Interviewer: The target, a putative XRE-type DNA-binding protein from Longimicrobium, has this sequence: MIGHVTPADANIFADLGFEPIEAASLFLRSQLMRELVVIMRQRELKQQEAAALFGVSQPRVSELKRGKIDSFTIDSLVNMLAHAGMEVRVSLKKADEPRVVAPEVEEEWPEPEHALG

The starting antibody Fv has these chains: VH: EVQLQESGPSLVKPSQTLSLTCSVTGDSFIELLWSWIRKFPGNKLEYMGYIWNDGTAEYHPSLKSRISITRDTSKNQYYLQLNSVTTEDTATYYCASADLDVWGAGTTVTVSS VL: DIVLTQSPATLSVTPGDSVSLSCRASQSIDYMLHWYQQKSHESPRLLIKYASTRMSGIPSRFSGSGSGTDFTLSINSVETEDFGMYFCQQDYDDPLTFGGGTKLEIK

Backbone model:
């Protein structure tokens, strides 16, 4: 059975009419929340087990599964992922410029040069 | 405030596909998941499944082989498709927020020859 | 699936009576139980979250208690607008399940 699937990098909040800055924050939080739910499914965790793994209360896991995005900050989601043994890595891409093909993946991490977005 | 409204046929014949639409309107409403629930004659409620805003859906195991939940984000609409219906699928169908705090008005569907 | 058993199935009362509705779970669900009211021709309304937390706008005559397997919804001094169906719902494990309901009706 095939349902409608939004591409992983598509910002559905822009489709819903949110302002670009708000949509960017919502999109990132929604992706992190989805990753936590995927962990629960892949590891076949009951809600109580997930609470223990993520280091939160059962109501917090319920809120996560119910998609209560306003109840979560990026910080809280990163902490939950870390408790589950997941590393969160951040990369930045300038939104309005042509994609820049930087040196390949095996180089050391570049220092953020002047942090202009 | 958010309003949910179900729409679709009130009568479906056995073996056909039941198709329902949930329309979400109102002020900005931030929900990652939308749910479908049905209430049978005799007042039994069954949680049917939900859909993430990214289109990924999860279903009650008993319905998994014949249910599809999809969405159109540009219309803020969510769809339920239930294949191969029988008279036992006669129910009032609701869409709701995933925490079941906000419910639509419900639409009654009768499956009958 | 976690089975929720509500009793009684029907409760006939006169306005002004105080009543208790029971919900029992087939296994411990800690406090992860919610209560709904559904009046005739209306959609369900969430009354109580997490066994005892009354939702905003719900009259103080409604209260919830219990944990583990046994839960109670109490209505102190039933009013005429309270008649209808009451459902419990567990939020402990998937799939989410509902009790069979208690009908509160006028005697």
């Amino acid at each position: 059975m095939i349902g409608h699937v939004t591409p992983a990098d598509a910002n559905i909040f822009a489709d819903l009419g949110f302002e670009p800055i708000e949509a960017a924050s919502l999109f990132l939080r929604s992706q992190l929340m989805r990753e936590l739910v995927v962990i629960m499914r892949q590891r076949e965790l009951k809600q109580q087990e997930a609470a223990a793994l993520f280091g939160v209360s059962q109501p917090r896991v319920s809120e996560l599964k119910r998609g209560k995005i306003d109840s979560f900050t990026i910080d809280s989601l990163v902490n939950m992922l870390a408790h589950a043994g997941m590393e969160v890595r951040v990369s930045l891409k300038k939104a309005d410029e042509p994609r820049v093909v930087a040196p390949e993946v095996e180089e050391e991490w570049p220092e953020p040069e002047h942090a202009l977005g | 405030e958010v309003q949910l409204q179900e729409s679709g046929p009130s009568l479906v014949k056995p073996s056909q596909t039941l198709s329902l639409t949930c329309s979400v309107t109102g002020d900005s409403f931030i929900e990652l998941l939308w749910s479908w629930i049905r209430k049978f004659p005799g007042n039994k409620l069954e949680y049917m499944g939900y859909i993430w805003n990214d289109g990924t859906a999860e279903y009650h195991p008993s319905l998994k082989s014949r249910i599809s939940i999809t969405r159109d984000t540009s219309k803020n609409q969510y769809y339920l498709q239930l294949n191969s219906v029988t008279t036992e699928d006669t129910a009032t169908y609701y869409c709701a927020s995933a925490d079941l705090d906000v419910w639509g008005a419900g639409t009654t569907v009768t499956v009958s020859s | 699936d976690i089975v929720l058993t509500q009793s009684p199935a029907t409760l006939s009362v006169t306005p002004g009576d105080s009543v208790s509705l029971s919900c029992r779970a087939s296994q411990s669900i800690d406090y992860m139980l919610h209560w709904y009211q559904q009046k005739s021709h209306e959609s369900p309304r969430l009354l109580i979250k997490y066994a005892s937390t009354r939702m905003s706008g719900i009259p103080s005559r409604f209260s919830g208690s219990g944990s583990g397997t046994d839960f109670t919804l109490s209505i102190n001094s039933v009013e005429t607008e309270d008649f209808g169906m009451y459902f419990c719902q567990q939020d402990y494990d998937d799939p989410l399940t509902f009790g069979g309901g208690t009908k509160l009706e006028i005697k």

Where do they meet?

Designer: H: and L: mark the antibody's heavy and light chains, each numbered sequentially, and unprefixed residues are the target's. The heavy loops cover a largely hydrophobic patch around Phe13, Met33, Val37 and Ile69, while the light loops reach Gln47, Gln48, Gln58 and Pro59. Acidic antibody residues pair with Arg34, Arg41, Lys46, Lys65, Arg66 and Lys68. Every structure and outcome here is predicted, with no measurement behind it.

Interviewer: The first candidate combines H:L32F, H:Y59R, L:D94G and L:L96E. How does it fare?

Designer: Predicted binding is much weaker than at the start. No reliable pose emerges, so contacts cannot explain the loss. Beforehand, H:Leu32 lies against Phe13, Met33 and Ile69, L:Asp94 pairs with Lys65, and L:Leu96 touches Arg66, while H:Tyr59 has no consistent partner.

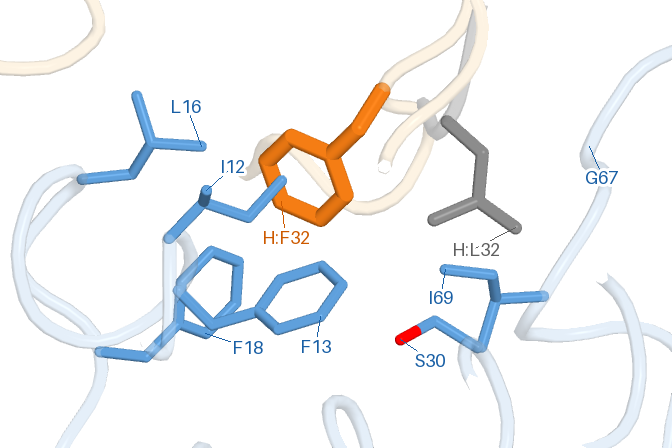
H:L32F near Phe13, Ser30 and Ile69, with the old side chain gray, the new one orange and target residues blue. These views use one predicted model apiece and draw its polar contacts as dashes; the text follows the consensus of the predictions, so the two can differ.

Interviewer: What about H:N53L alone?

Designer: The modelled interaction gets stronger, making this the best design so far. In CDR-H2, H:Asn53 touches Ile12, whereas leucine lies against Ser30 and Met33. H:Leu32 gives up those two neighbours, and H:Tyr50 and H:Trp52 gain hydrogen bonds to the Lys65 backbone. A nonpolar side chain probably suits this greasy patch better than an amide.

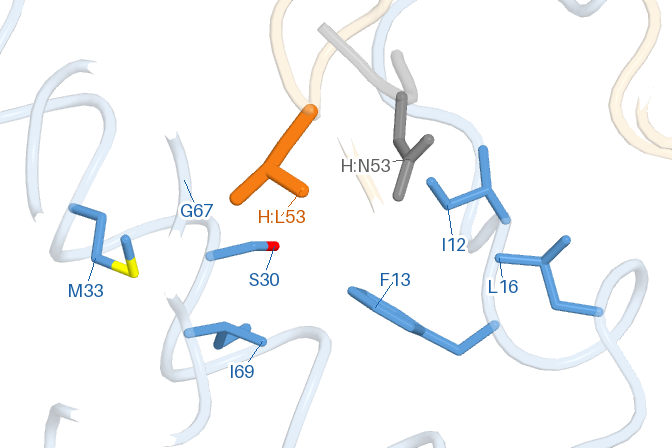
H:N53L beside Ile12, Ser30 and Met33.

Interviewer: Onto that go H:F29L, H:D54S, L:Y50S and L:D93N.

Designer: Predicted binding is much weaker, and the pose moves. H:Ser54 loses the aspartate's salt bridge to Arg34, and L:Asn93 still touches Lys46 but cannot pair with its charge. H:Leu29 leaves Phe18, and L:Ser50 leaves Pro59. Charge pairing and ring contacts go together, so neither can be singled out.

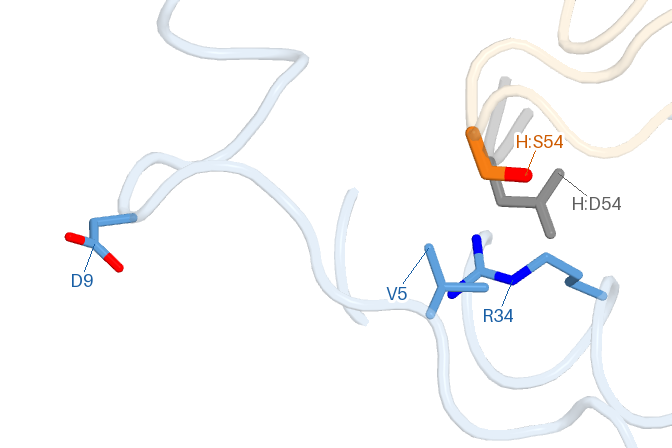
H:D54S with Val5, Asp9 and Arg34.

Interviewer: And H:L33I, H:Y50F, H:D99N and L:Y50R?

Designer: Against the best design so far, the modelled interaction gets far weaker. H:Ile33 keeps the leucine's contacts with Arg66 and Gly67, but H:Phe50 lacks the hydroxyl that bonds to the Lys65 backbone, and H:Asn99 loses the salt bridge to Lys68. L:Arg50 trades Pro59 for a salt bridge with Glu63, which apparently does not compensate.

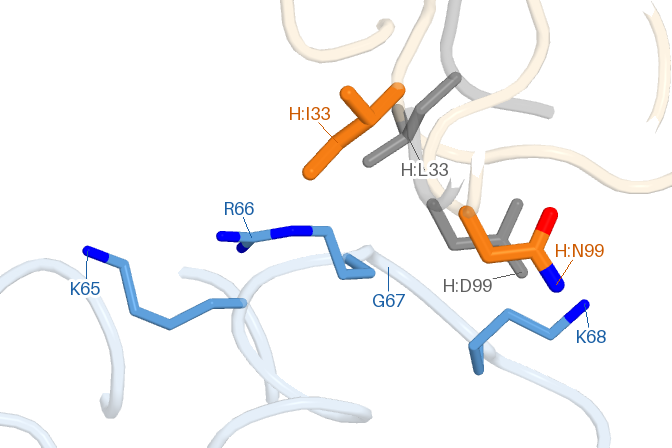
H:L33I and H:D99N around Arg66, Gly67 and Lys68.

Interviewer: Suppose H:L33I comes with H:L53G, H:A98L and L:Y92L.

Designer: Predicted binding is much weaker, with no dependable pose to interpret. Glycine removes the side chain that meets Met33, leucine adds bulk where H:Ala98 touches Arg66, and L:Tyr92 loses the hydroxyl available to Gln48. Any of these might matter.

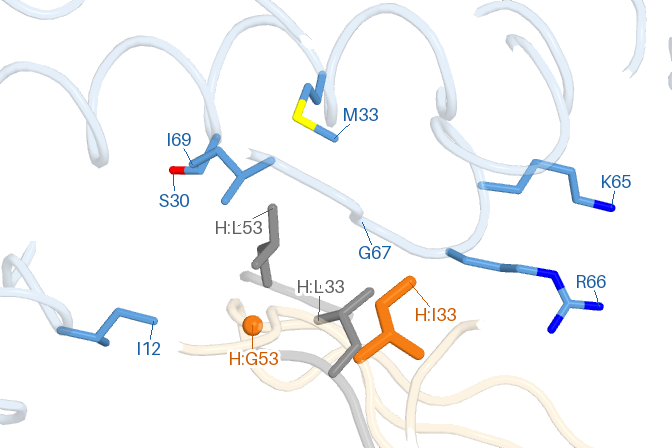
H:L33I and H:L53G near Met33, Arg66 and Gly67.

Interviewer: What does H:L53Q do by itself?

Designer: It makes the modelled interaction weaker. Glutamine touches Ile12 and Ser30 but not Met33, and H:Tyr50 and H:Trp52 lose their bonds to the Lys65 backbone. This resembles the asparagine arrangement. Leucine outperforms both amides, which suggests that nonpolar character counts here.

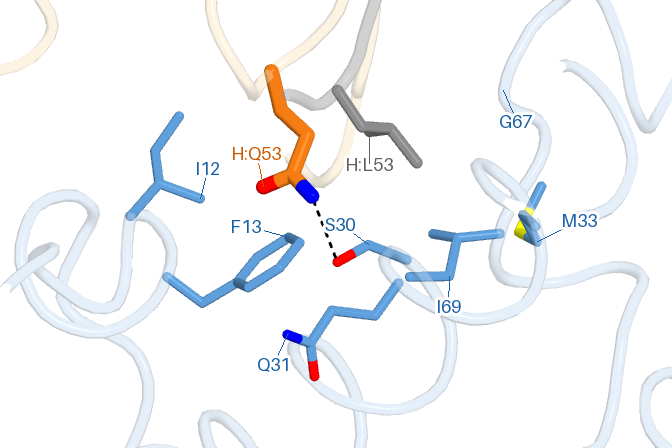
H:L53Q among Ile12, Ser30 and Met33.

Interviewer: And H:W52F?

Designer: Predicted binding is weaker. Tryptophan in this CDR-H2 position spans Met33, Arg34 and Val37 and hydrogen-bonds to the Lys65 backbone. Phenylalanine, smaller and without a ring NH, gives these up and meets Arg41. Both the indole's breadth and its hydrogen-bond donor seem useful.

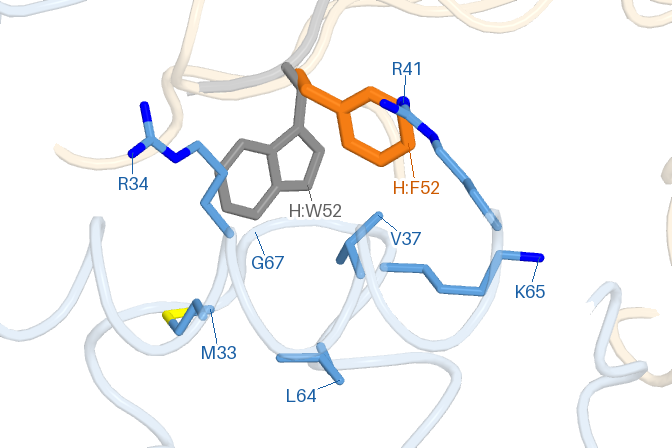
H:W52F with Met33, Arg34, Val37, Arg41 and Lys65.

Interviewer: How about H:F29P, H:I30A, H:E31L and H:L33A, all in CDR-H1?

Designer: The modelled interaction gets stronger, and all four carry forward in the best design so far. H:Ala30 forms a backbone hydrogen bond with Ile69 and rests against Asp70, which isoleucine only grazes. H:Leu32 gains a backbone bond to Gly67 and regains Ser30 and Met33.

H:Leu31 touches Lys68 without the glutamate's salt bridge, and H:Pro29 and H:Ala33 make only faint contact with their predecessors' partners. Smaller side chains may let the loop's backbone settle closer, though the credit belongs to the group.

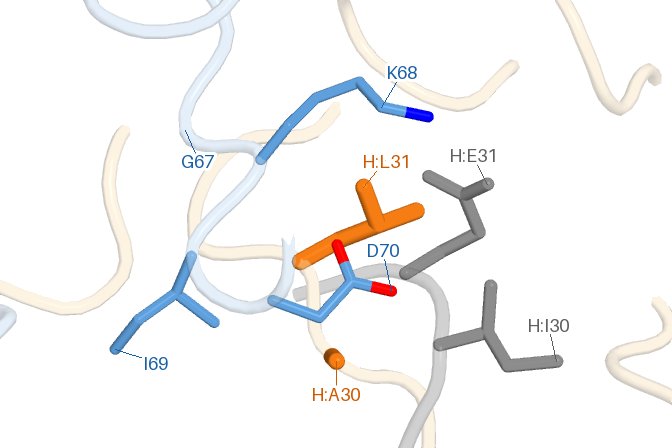
H:I30A and H:E31L along Lys68, Ile69 and Asp70.

Interviewer: From there, what follows H:A30W, H:Y50W, H:T56Q and L:M32L?

Designer: Weaker predicted binding. H:Trp30 stays beside Asp70 but loses the backbone bond to Ile69. H:Trp50 and H:Gln56 make fuller contact with Lys65 and Arg41, respectively, and L:Leu32 keeps Gln58 and Pro59. Meanwhile H:Trp52 loses its Lys65 bond, and H:Asp54 switches from Arg34 to Arg41. The added bulk may disturb the heavy loops' fit.

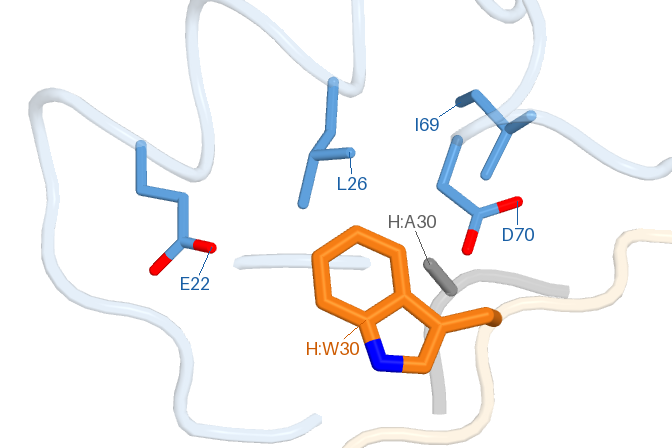
H:A30W near Leu26, Ile69 and Asp70.

Interviewer: Take L:M32H on its own.

Designer: The modelled interaction gets much weaker. In CDR-L1, methionine lies against both Gln58 and Pro59, while histidine keeps only Pro59. H:Leu31 also leaves Lys68. A rigid, polar ring may fit worse than a flexible, nonpolar chain, although these modest contact changes hardly explain so large a loss.

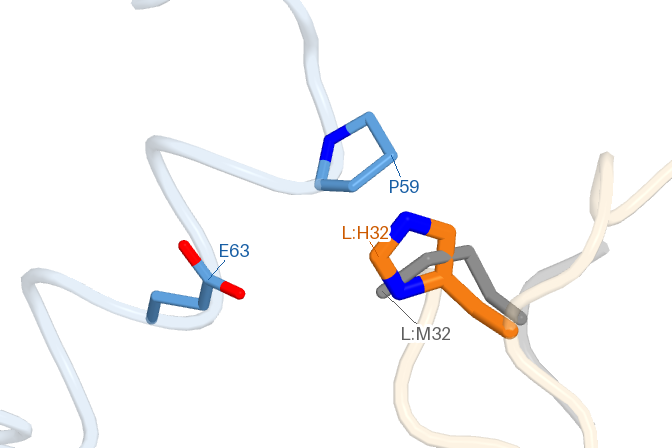
L:M32H near Pro59 and Glu63, with the old binder laid onto the new pose.

Interviewer: What of H:Y50G, H:A57S, L:Y50P and L:L96E?

Designer: Predicted binding is weaker, even though L:Glu96 turns the leucine's contact with Arg66 into a salt bridge and H:Asp101 pairs with Lys68. L:Pro50 loses Pro59, H:Gly50 loses a faint contact with Lys65 and Arg66, and position H:57 remains uninvolved. H:Leu32 also comes away from Met33, Gly67 and Ile69. The lost packing may outweigh the new charge pairs.

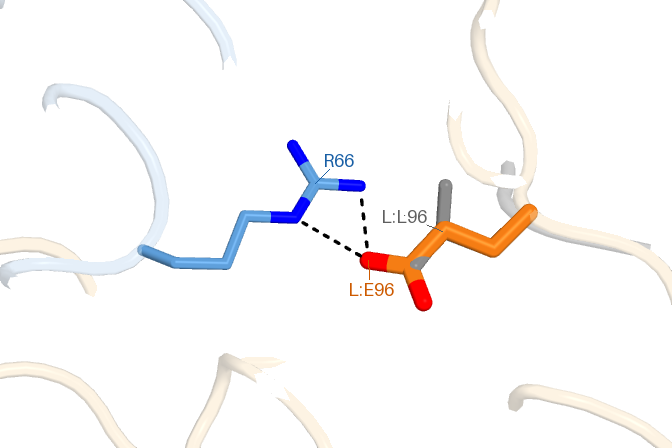
L:L96E beside Arg66.

Interviewer: Another candidate has H:D54N, H:D99G, L:Y92F and L:L96F.

Designer: Here the modelled interaction gets far weaker. H:Asn54 loses the salt bridge to Arg34, H:Gly99 the one to Lys68, and L:Phe92 the hydrogen bond to Gln48. L:Phe96 leaves Arg66, as does the unchanged L:Asp94. Stripping polar partners from such a basic surface is a plausible cause.

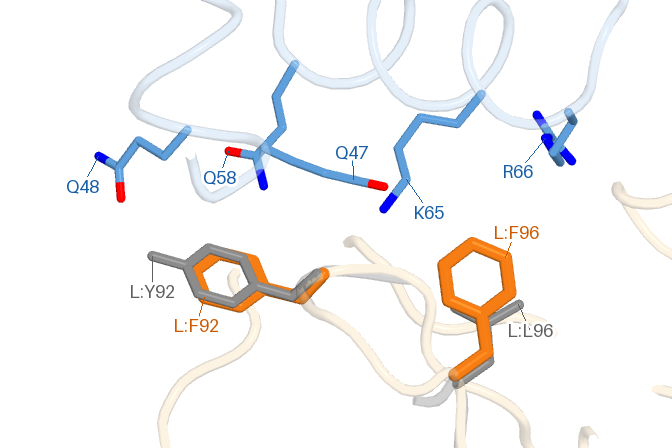
L:Y92F and L:L96F with Gln47, Gln48, Gln58 and Arg66.

Interviewer: What happens with just H:A98D?

Designer: Predicted binding is weaker. In CDR-H3, aspartate touches Arg66 as alanine does, but forms no salt bridge, and neighbouring H:Asp99 loses its contact with that arginine. The new carboxylate probably pays for shedding water without finding a well-placed partner.

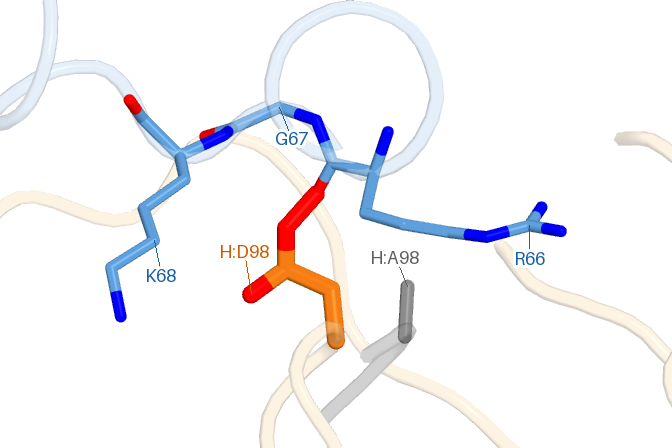
H:A98D next to Arg66, Gly67 and Lys68.

Interviewer: And H:A30G with L:Y31V, L:D93P and L:D94I?

Designer: The modelled interaction gets much weaker. H:Gly30 keeps the backbone bond to Ile69 but loses Asp70, and L:Val31 leaves Pro59. In CDR-L3, L:Pro93 and L:Ile94 give up the salt bridges to Lys46, Lys65 and Arg66. Those losses are a likely contributor, though nothing isolates them.

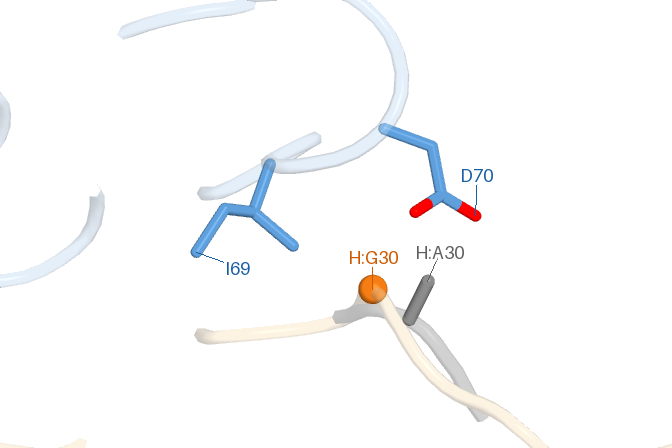
H:A30G beside Ile69 and Asp70.

Interviewer: How do H:A30T, H:L32M, H:D101R and L:Y31K turn out?

Designer: Predicted binding is stronger, so this becomes the best design so far. The substituted residues themselves explain little. H:Thr30 loses the Ile69 bond and only brushes Leu16 and Phe18, while H:Met32 abandons the leucine's hydrophobic contacts and just grazes Gly67. L:Lys31 leaves Pro59, and H:Arg101, replacing an aspartate with no consistent partner, sits near the like-charged Lys68.

However, the antibody repositions. H:Pro29 reaches Gly17, H:Leu31 moves from Lys68 to Phe18, and H:Trp52 gains a hydrogen bond to the Leu64 backbone. The benefit may come from that new placement.

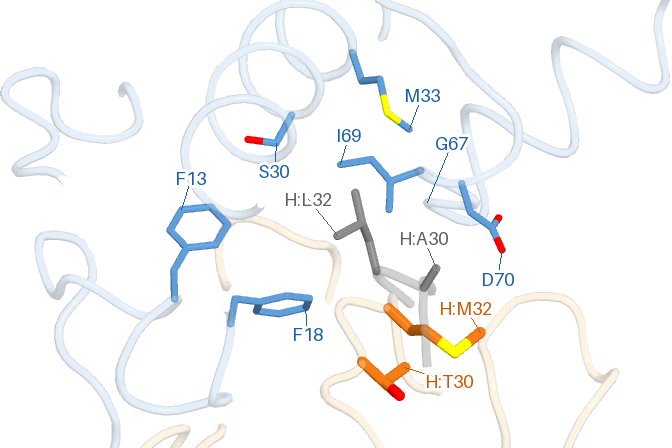
H:L32M and H:A30T near Phe18, Met33, Gly67 and Ile69.

Interviewer: And L:D94E on that design?

Designer: Predicted binding is essentially unchanged, so aspartate stays. Glutamate makes the same salt bridges with Lys65 and Arg66, suggesting that either length of acidic side chain can reach them.

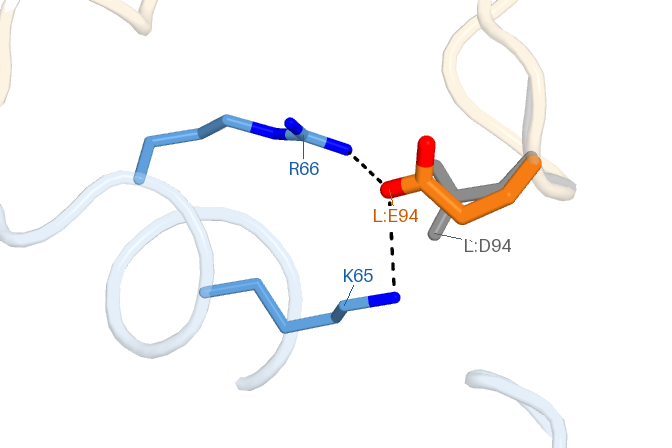
L:D94E with Lys65 and Arg66.

Interviewer: Which design is best overall?

Designer: The one carrying H:F29P, H:I30T, H:E31L, H:L32M, H:L33A, H:N53L, H:D101R and L:Y31K. Its predicted binding is much stronger than the starting antibody's, and its interface is modelled with confidence. Its sequences are: VH: EVQLQESGPSLVKPSQTLSLTCSVTGDSPTLMAWSWIRKFPGNKLEYMGYIWLDGTAEYHPSLKSRISITRDTSKNQYYLQLNSVTTEDTATYYCASADLRVWGAGTTVTVSS VL: DIVLTQSPATLSVTPGDSVSLSCRASQSIDKMLHWYQQKSHESPRLLIKYASTRMSGIPSRFSGSGSGTDFTLSINSVETEDFGMYFCQQDYDDPLTFGGGTKLEIK

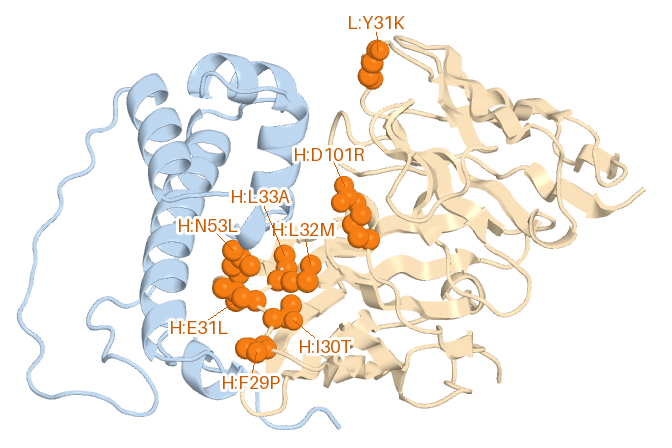
The whole final complex, with the target pale blue, the binder pale orange and side chains that differ from the start as orange spheres.

Interviewer: What does this target want from a binder?

Designer: The predictions favor a hydrophobic centre with acidic partners around it. Single substitutions support tryptophan at H:52, spanning Met33 and Val37 and bonding to the target's backbone, and leucine at H:53, against Met33 and Ile69. They also support methionine at L:32 beside Gln58 and Pro59, and alanine at H:98 beside Arg66.

Either acid serves at L:94, facing Lys65 and Arg66. Evidence from grouped substitutions favors keeping H:Asp54 for Arg34, H:Asp99 for Lys68, L:Asp93 for Lys46 and L:Tyr92 for Gln48. CDR-H1 accepts considerable change, ending with H:Pro29 and H:Leu31 against Phe18. In the final model, heavy framework residues, notably H:Arg71 and H:Thr73, also meet the target's N-terminal stretch around Thr6, Ile12 and Asp15, though no substitution tests them.

The predictions argue against amides at H:53, phenylalanine at H:52, histidine at L:32 and removing established acidic partners in bulk. They also discourage adding an acid merely because a basic residue is nearby, as at H:98.